# Design review: a minibinder for a DUF7716 domain

The surface this binder covers belongs to a DUF7716 domain-containing protein from Gammaproteobacteria. It combines a pair of tryptophans on a strand with acidic helices, a loop that presents an isoleucine, and a stretch near the C-terminus where aromatic side chains flank an aspartate.

Target sequence: MDLESKRLDWWINNLKTMPRDIWLWVWQEANSLQPDTRCFAVDDGIDLSPEEQDQREVDLENSDLMCFFHKDQLEDIEQNLKAQKKDYDQRDLYAAINYYWKNDAFINLGSV

Starting binder, 64 residues: MSKEKQKLYRQVYRAYEKMSPEEQAEFDREVEEEGEELVKQGLMLPGGNIRDIAASILYLAANQ

The two are predicted to dock like this:
């Protein structure tokens, strides 16, 4: 399977031009998401049968990848962060991304 | 995040893409209401993407 890969910071900077139907996948050994994390673009396979979708996902996992985020999730994380801190920097953004990865929820900068 | 929950995300995202705009609006409303109730009960963290909240609802239902 021939997958397009770029650093996570490249994908973040190009979110608006990404097709809506793209999931990013990362190496299974990734411990945290950093600007230099290699992310592989995978279409969502909406036109495949359920069995074909399952097999494709098994093949990706057998190639040592795991599913990371959809582009819409990344856009929403950044928009939520901007609403809390309009002068956010890259450190803030990657804290928000990693928080969402661990907690399935937006970071709340005001709660602590 | 578990593999099971990530698979539910992909399933929800695919289903959502097949919905009409009117169906998507109704889905968003229903999920928002149910998600708010689960947050009140302490079963889910506040905030998050609507489709991810839907996947979390399904995950909780499957694991009760």
């Amino acid at each position: 399977m021939d997958l397009e890969s770029k650093r996570l910071d490249w994908w973040i900077n190009n979110l608006k031009t990404m097709p809506r139907d793209i999931w990013l996948w990362v190496w299974q050994e990734a411990n945290s998401l950093q600007p230099d994390t290699r992310c592989f673009a995978v279409d969502d396979g909406i036109d495949l049968s359920p069995e074909e979708q399952d097999q494709r996902e098994v093949d990706l996992e057998n190639s040592d990848l795991m599913c990371f985020f959809h582009k819409d999730q990344l856009e929403d994380i950044e928009q939520n962060l901007k609403a809390q801190k309009k002068d956010y920097d890259q450190r803030d953004l990657y804290a928000a991304i990693n928080y969402y990865w661990k907690n399935d929820a937006f970071i709340n900068l005001g709660s602590v | 995040m578990s593999k099971e929950k990530q698979k539910l995300y992909r399933q929800v995202y695919r289903a959502y893409e097949k919905m009409s705009p009117e169906e998507q609006a109704e889905f968003d409303r229903e999920v928002e209401e149910e998600g708010e109730e689960l947050v009140k009960q302490g079963l889910m963290l506040p905030g998050g993407n609507i489709r991810d909240i839907a996947a979390s609802i399904l995950y909780l239902a499957a694991n009760q």

The binder's first helix meets the target's W23, W25 and C67 and reaches the loop around I46. The binder's third helix and the loop before it cover the target's D72, Q73 and D76 and the stretch from Y100 to F106. All structures and outcomes here come from computer models of the complex, with nothing measured. Each step modifies the best design so far and is compared with it.

## The binder loop before helix 3

Step 1 is G47F, at a loop glycine that only grazes the target's D104, A105 and F106. Computed binding goes down, and glycine stays. The phenylalanine does rest against D104 and A105, but that contact may not repay the cost of fitting a ring beside a carboxylate or of losing glycine's backbone freedom.

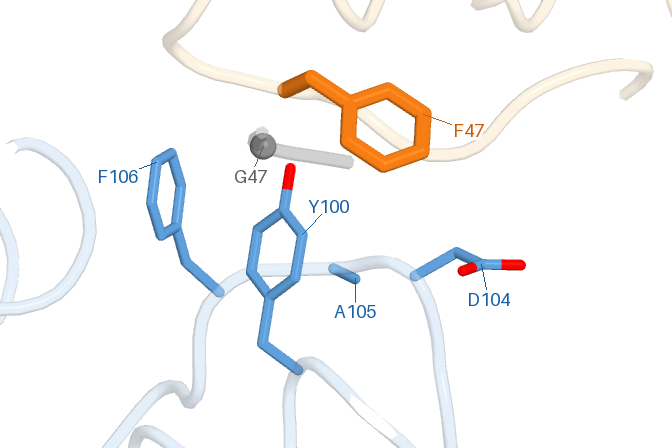
G47F near target Y100, D104, A105 and F106, with the old side chain gray, the new one orange and target residues blue. These views use one predicted model apiece and draw its polar contacts as dashes; some don't hold up in repeat predictions, and the text doesn't count them.

Step 2 makes N49R in the same loop. The asparagine hydrogen-bonds to the target's D76 and, through its own backbone, to Y100. Predicted affinity is essentially unchanged, and the replacement is not kept. Arginine preserves the backbone bond, forms a salt bridge with D76 and lies along the target's D72 and Q73. The cost of ordering a long, flexible side chain may cancel what these contacts add.

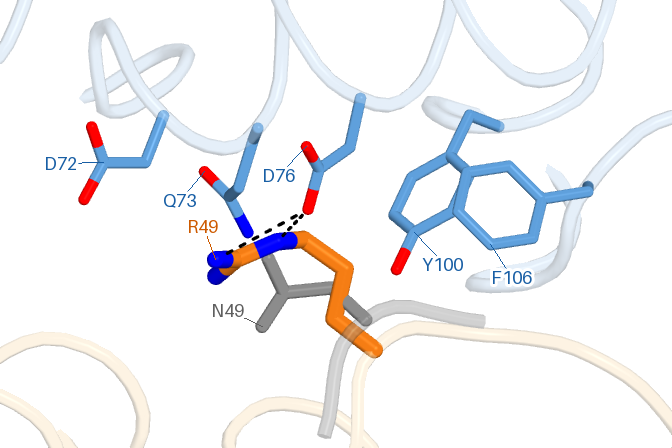
N49R with target D72, Q73, D76 and Y100.

## Helix 1 beside the target's I46 loop

In step 3, R14H replaces an arginine that forms a salt bridge with the target's E57 and hydrogen-bonds to Q53 and the backbone of D44. The variant comes out behind in the prediction. Histidine makes none of those links, instead touching the target's I46 and bonding to its backbone, while the binder's M1 leaves target W101. The ring seems a poor substitute in this polar setting.

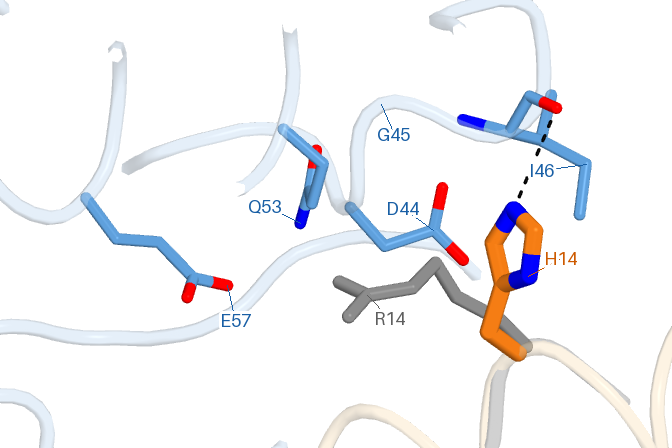
R14H with target D44, I46, Q53 and E57.

Step 4 tries R14F, removing the same arginine and its links to target D44, Q53 and E57. The result is a predicted loss, so arginine remains. Phenylalanine sits against the target's D44, I46 and Q53 but cannot hydrogen-bond to them, which may leave polar groups covered without partners. Contacts also shift along the helix, where the binder's R10 loses touch with target W25.

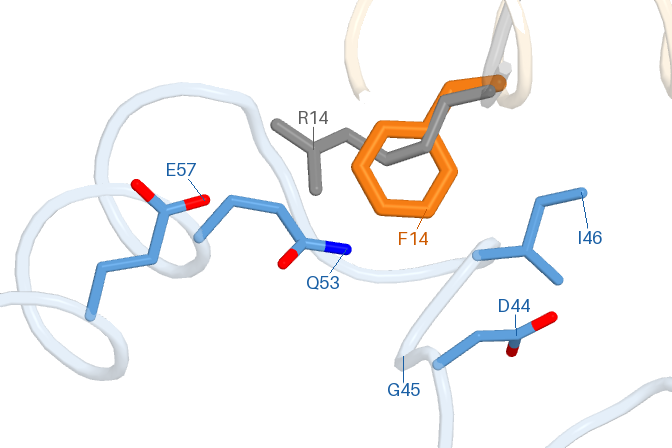
R14F among target D44, G45, I46, Q53 and E57.

## The binder loop and helix 2

Step 5, N49F, returns to the asparagine that bonds to the target's D76 and Y100. Predicted affinity is lower, and the starting design stands. The backbone bond to Y100 survives, but the ring now lies against target D72 and D76 with no hydrogen bond to either. Since arginine is tolerated here, these carboxylates probably prefer a neighbor that can donate one.

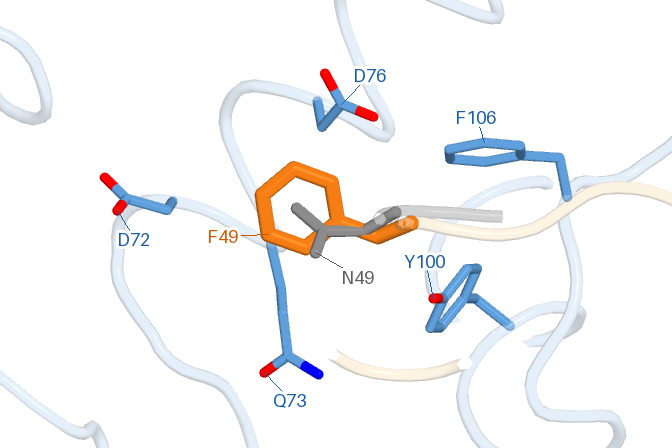
N49F beside target D72, Q73, D76 and Y100.

Step 6 pairs D28E with K40R, both in helix 2, where neither original residue has a lasting contact with the target. The pair comes out ahead in the prediction, and both replacements are carried forward. The new side chains keep their charges and likewise make no stable target contact, while the binder's R14 loses its bond to the target's D44 backbone. The contacts do not explain the gain, and neither replacement can be credited alone.

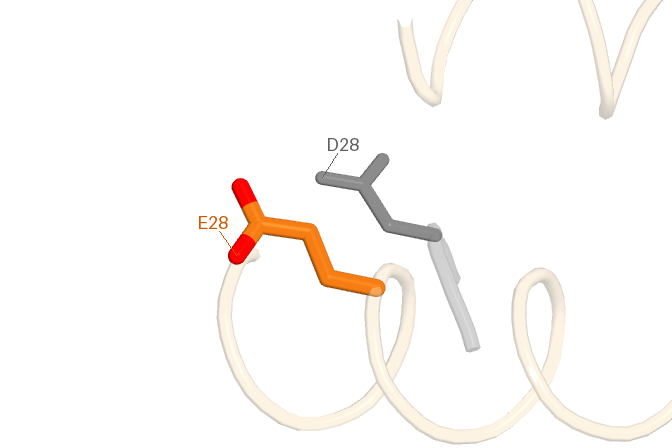
D28E, with no target residue near enough to be drawn.

## The tryptophan patch and the acidic helices

Step 7 combines R10E and N49R. The binder's R10 lies across the target's W23, W25 and C67 and pairs with E57, while N49 bonds to target D76. Computed binding drops sharply, and both replacements are discarded. The glutamate still touches W23 but brings a negative charge close to E57, whereas R49 makes the same contacts as before. Because N49R alone is neutral on the starting design, the charge reversal is the likelier cause.

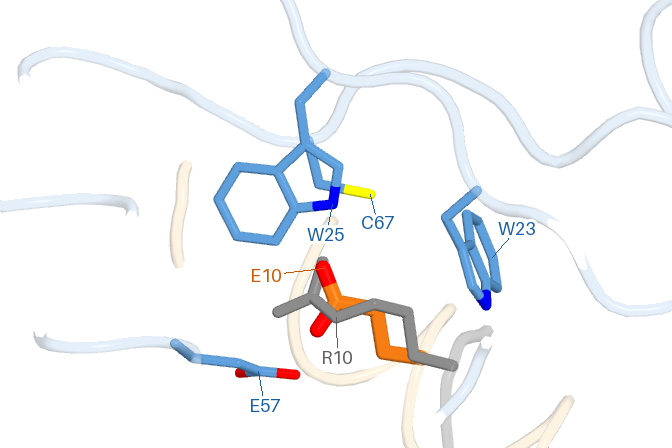
R10E with target W23, W25, E57 and C67.

Step 8 makes G47S and D52N. The glycine lightly brushes the target's F106, and the helix 3 aspartate bonds to target Q73 while sitting near the like charge of D76. A large predicted loss follows, and neither is kept. Serine's backbone bonds to the target's Y100, and asparagine bonds to both Q73 and Y100, so the contacts offer no clear reason. The loop may need glycine, or position 52 its charge, but this pair cannot separate the two.

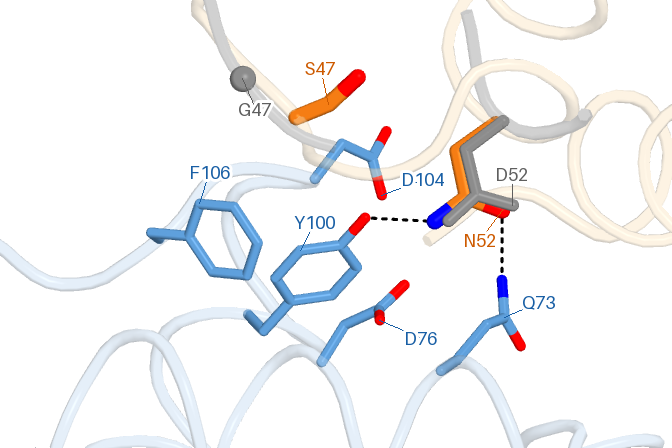
D52N and G47S with target Q73, D76, Y100, D104 and F106.

In step 9, R51E changes the helix 3 arginine that forms a salt bridge with the target's D72. This design comes out far behind in the prediction and is dropped. Glutamate finds no stable partner, and the binder's neighboring D52 loses its bond to target Q73. An acid facing this acidic helix is probably repelled, loosening the contacts next to it as well.

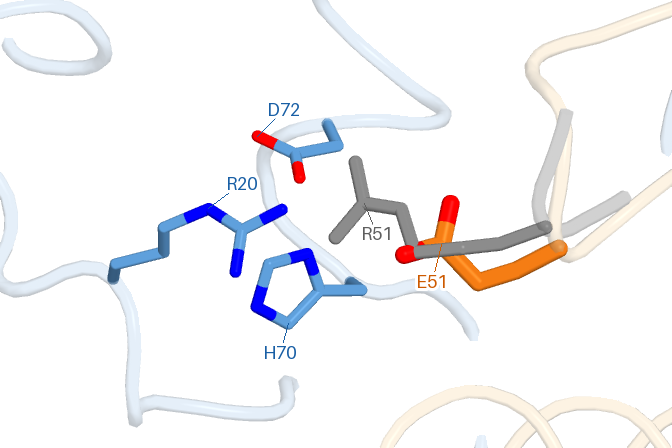
R51E with target R20, H70 and D72.

## Along the binding face of helix 1

Step 10 introduces E17P and K18R. In the best design so far, the binder's E17 sits near the similarly charged target D21, and K18 leans on target I46. Computed binding goes down, and the pair is set aside. Arginine keeps the I46 contact and adds a bond to its backbone, while proline only skims that residue. Proline lacks the amide hydrogen that a helix uses, making it a plausible cause, though it is not tested alone.

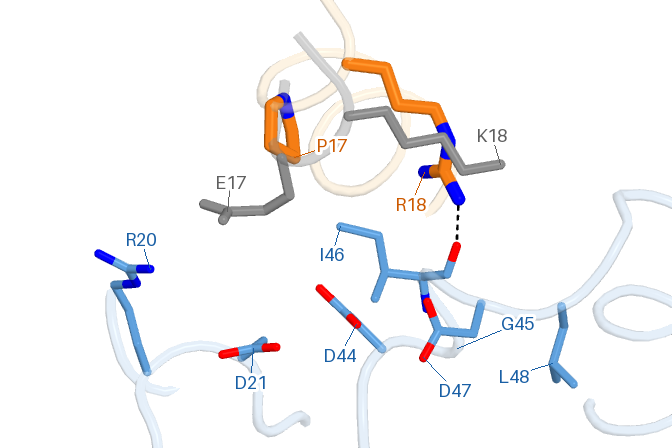
K18R and E17P near target R20, D21, D44 and I46.

Step 11 joins E17K, at the glutamate near target D21, with N49G, at the asparagine bonded to target D76. Predicted affinity is much lower, so neither carries forward. Lysine makes a salt bridge with D21 and touches the target's I46, but glycine gives up the D76 bond and has only faint contact with target Y100 and F106. Losing that bond could outweigh the new charge pair, although the lysine may carry a cost of its own.

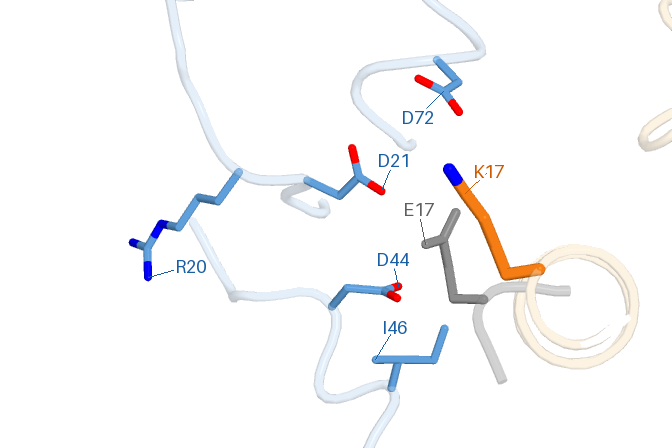
E17K with target R20, D21, D44 and I46.

Step 12 is Y9H, at a tyrosine that rests on the target's W23 and hydrogen-bonds to D104. The prediction comes out about level, and tyrosine is retained. Histidine trades both contacts for a hydrogen bond to target Q73, suggesting that another polar contact can make up for those of the tyrosine.

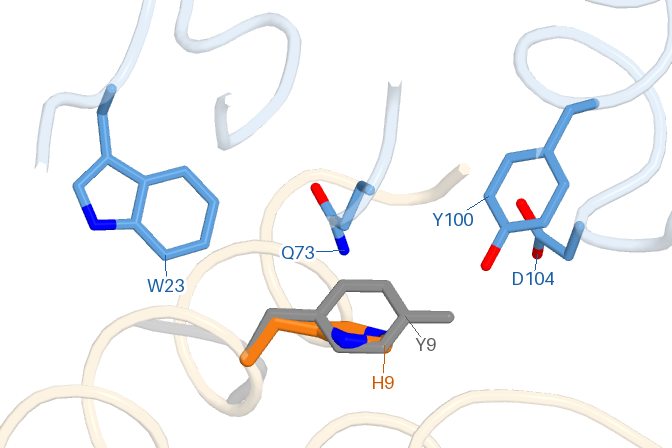
Y9H with target W23, Q73, Y100 and D104.

Step 13 makes R14N. At this stage the arginine lies against the target's D44 and Q53 and bonds to the target backbone at G45 and L48. Computed binding goes up, and R14N joins D28E and K40R. Asparagine bonds to the D44 backbone and nestles against target I46. Elsewhere, the binder's K7 gains a salt bridge with target E57, and its K18 a bond to the I46 backbone. A small amide may fit this loop better than arginine or the rings of histidine and phenylalanine, though the rings are tested in an earlier design.

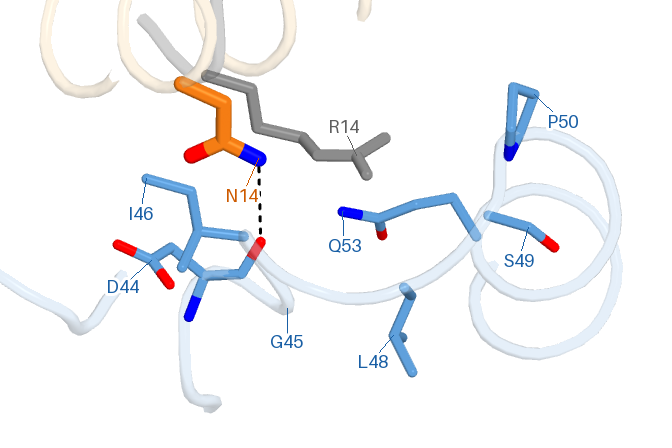
R14N with target D44, G45, I46, L48 and Q53.

## The target's C-terminal stretch and charged patches

Step 14 tries G48V, at a binder loop glycine with only glancing contact to the target's F106. The predicted loss is large, and glycine stays. Valine comes near target Y100, D104, A105 and F106 without settling firmly against any of them. Its branched side chain probably restricts a backbone that needs glycine's freedom, while adding little useful contact.

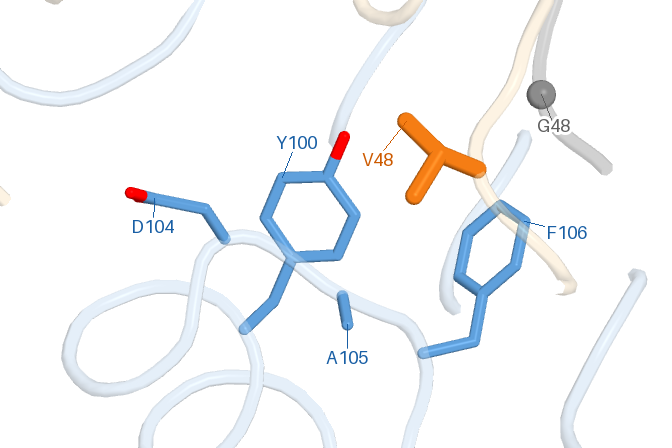
G48V near target Y100, D104, A105 and F106.

Step 15 combines E17K and R51K. The glutamate now touches the target's I46, and the arginine lies against target D72 in a salt bridge, close to the positive R20. The variant falls far behind in the prediction and is not kept. The binder's K17 pairs with target D21 and D44, while K51 keeps the D72 bridge but loses the snug contact. Arginine's broad guanidinium group may matter beyond its charge. However, both designs containing E17K fare badly, so either replacement could be responsible.

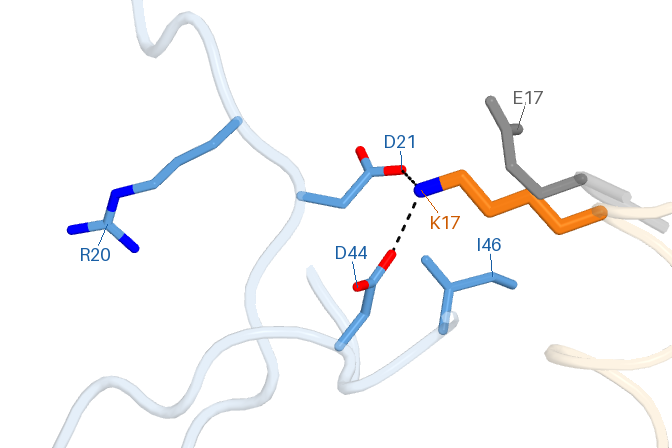
E17K beside target R20, D21, D44 and I46.

In step 16, Y9K replaces the tyrosine, which at this point only rests on the target's W23. Predicted affinity is higher, and the lysine is carried forward. It forms a salt bridge with target D104, and the binder's Q6, R10 and Y13 gain contacts with target C67, E57 and Q73, respectively, although its M1 loses several. With histidine neutral here, the gain plausibly comes from a full positive charge that can reach D104.

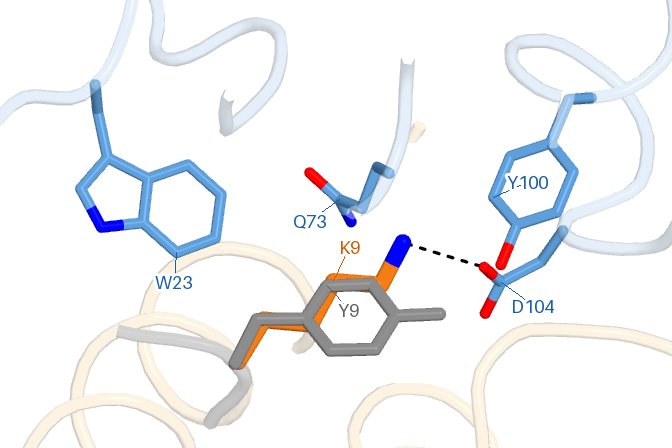
Y9K with target W23, Q73, Y100 and D104.

Step 17 makes Q6V and R51F. The glutamine hydrogen-bonds to the target backbone at C67 and F68, and the arginine pairs with target D72. Computed binding falls steeply, and both are rejected. The model cannot place this binder reliably, so no new contacts can be described. Neither new side chain can make the polar links of the one it replaces, which may explain the loss, but their shares are unknown.

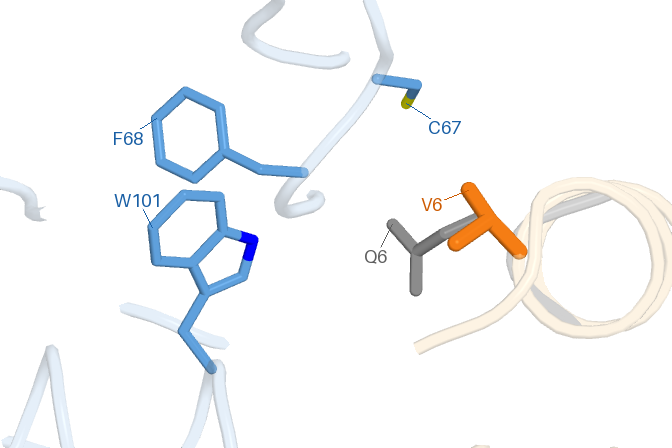
Q6V with target C67, F68 and W101.

## The interface as a whole

The best design overall carries Y9K, R14N, D28E and K40R. It comes out far ahead of the start in the prediction, and its interface is modelled with confidence.

Final binder: MSKEKQKLKRQVYNAYEKMSPEEQAEFEREVEEEGEELVRQGLMLPGGNIRDIAASILYLAANQ

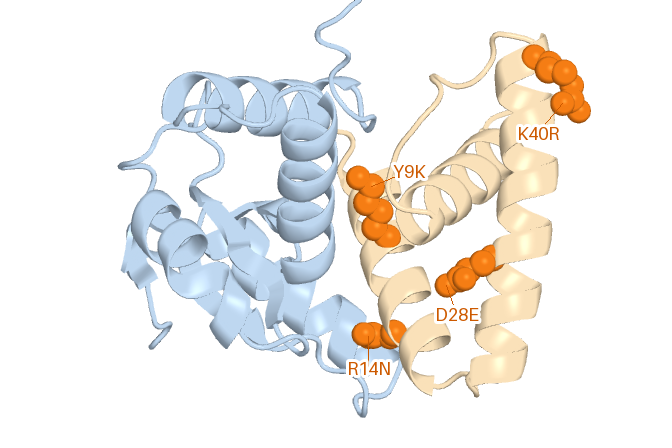
The whole final complex, with the target pale blue, the binder pale orange and side chains that differ from the start as orange spheres.

The predictions favor a first helix that brings positive charge to the target's acids while covering its tryptophans. The binder's R10 spans target W23, W25, C67 and E57, its K5 and K9 pair with target D104, and its K7 pairs with target D54 and E57. Binder Y13 lies against target W23, H70 and Q73, and binder Q6 bonds to the target backbone, though neither is tested alone. At binder position 14, a small polar amide is preferred to arginine or either ring tried.

Across the rest of the binder, the predictions favor arginine at 51 for target D72, a hydrogen-bond donor at 49 for target D76, and glycines at 47 and 48. The binder's E17 and D52 are reasonable to keep, though the evidence comes only from paired replacements. The models argue against acids at 10 and 51, bulky hydrophobic side chains at 47 to 49, and probably proline within helix 1. An added salt bridge does not by itself ensure a predicted gain: one accompanies an improvement at position 9, while one at position 49 leaves computed binding about where it was.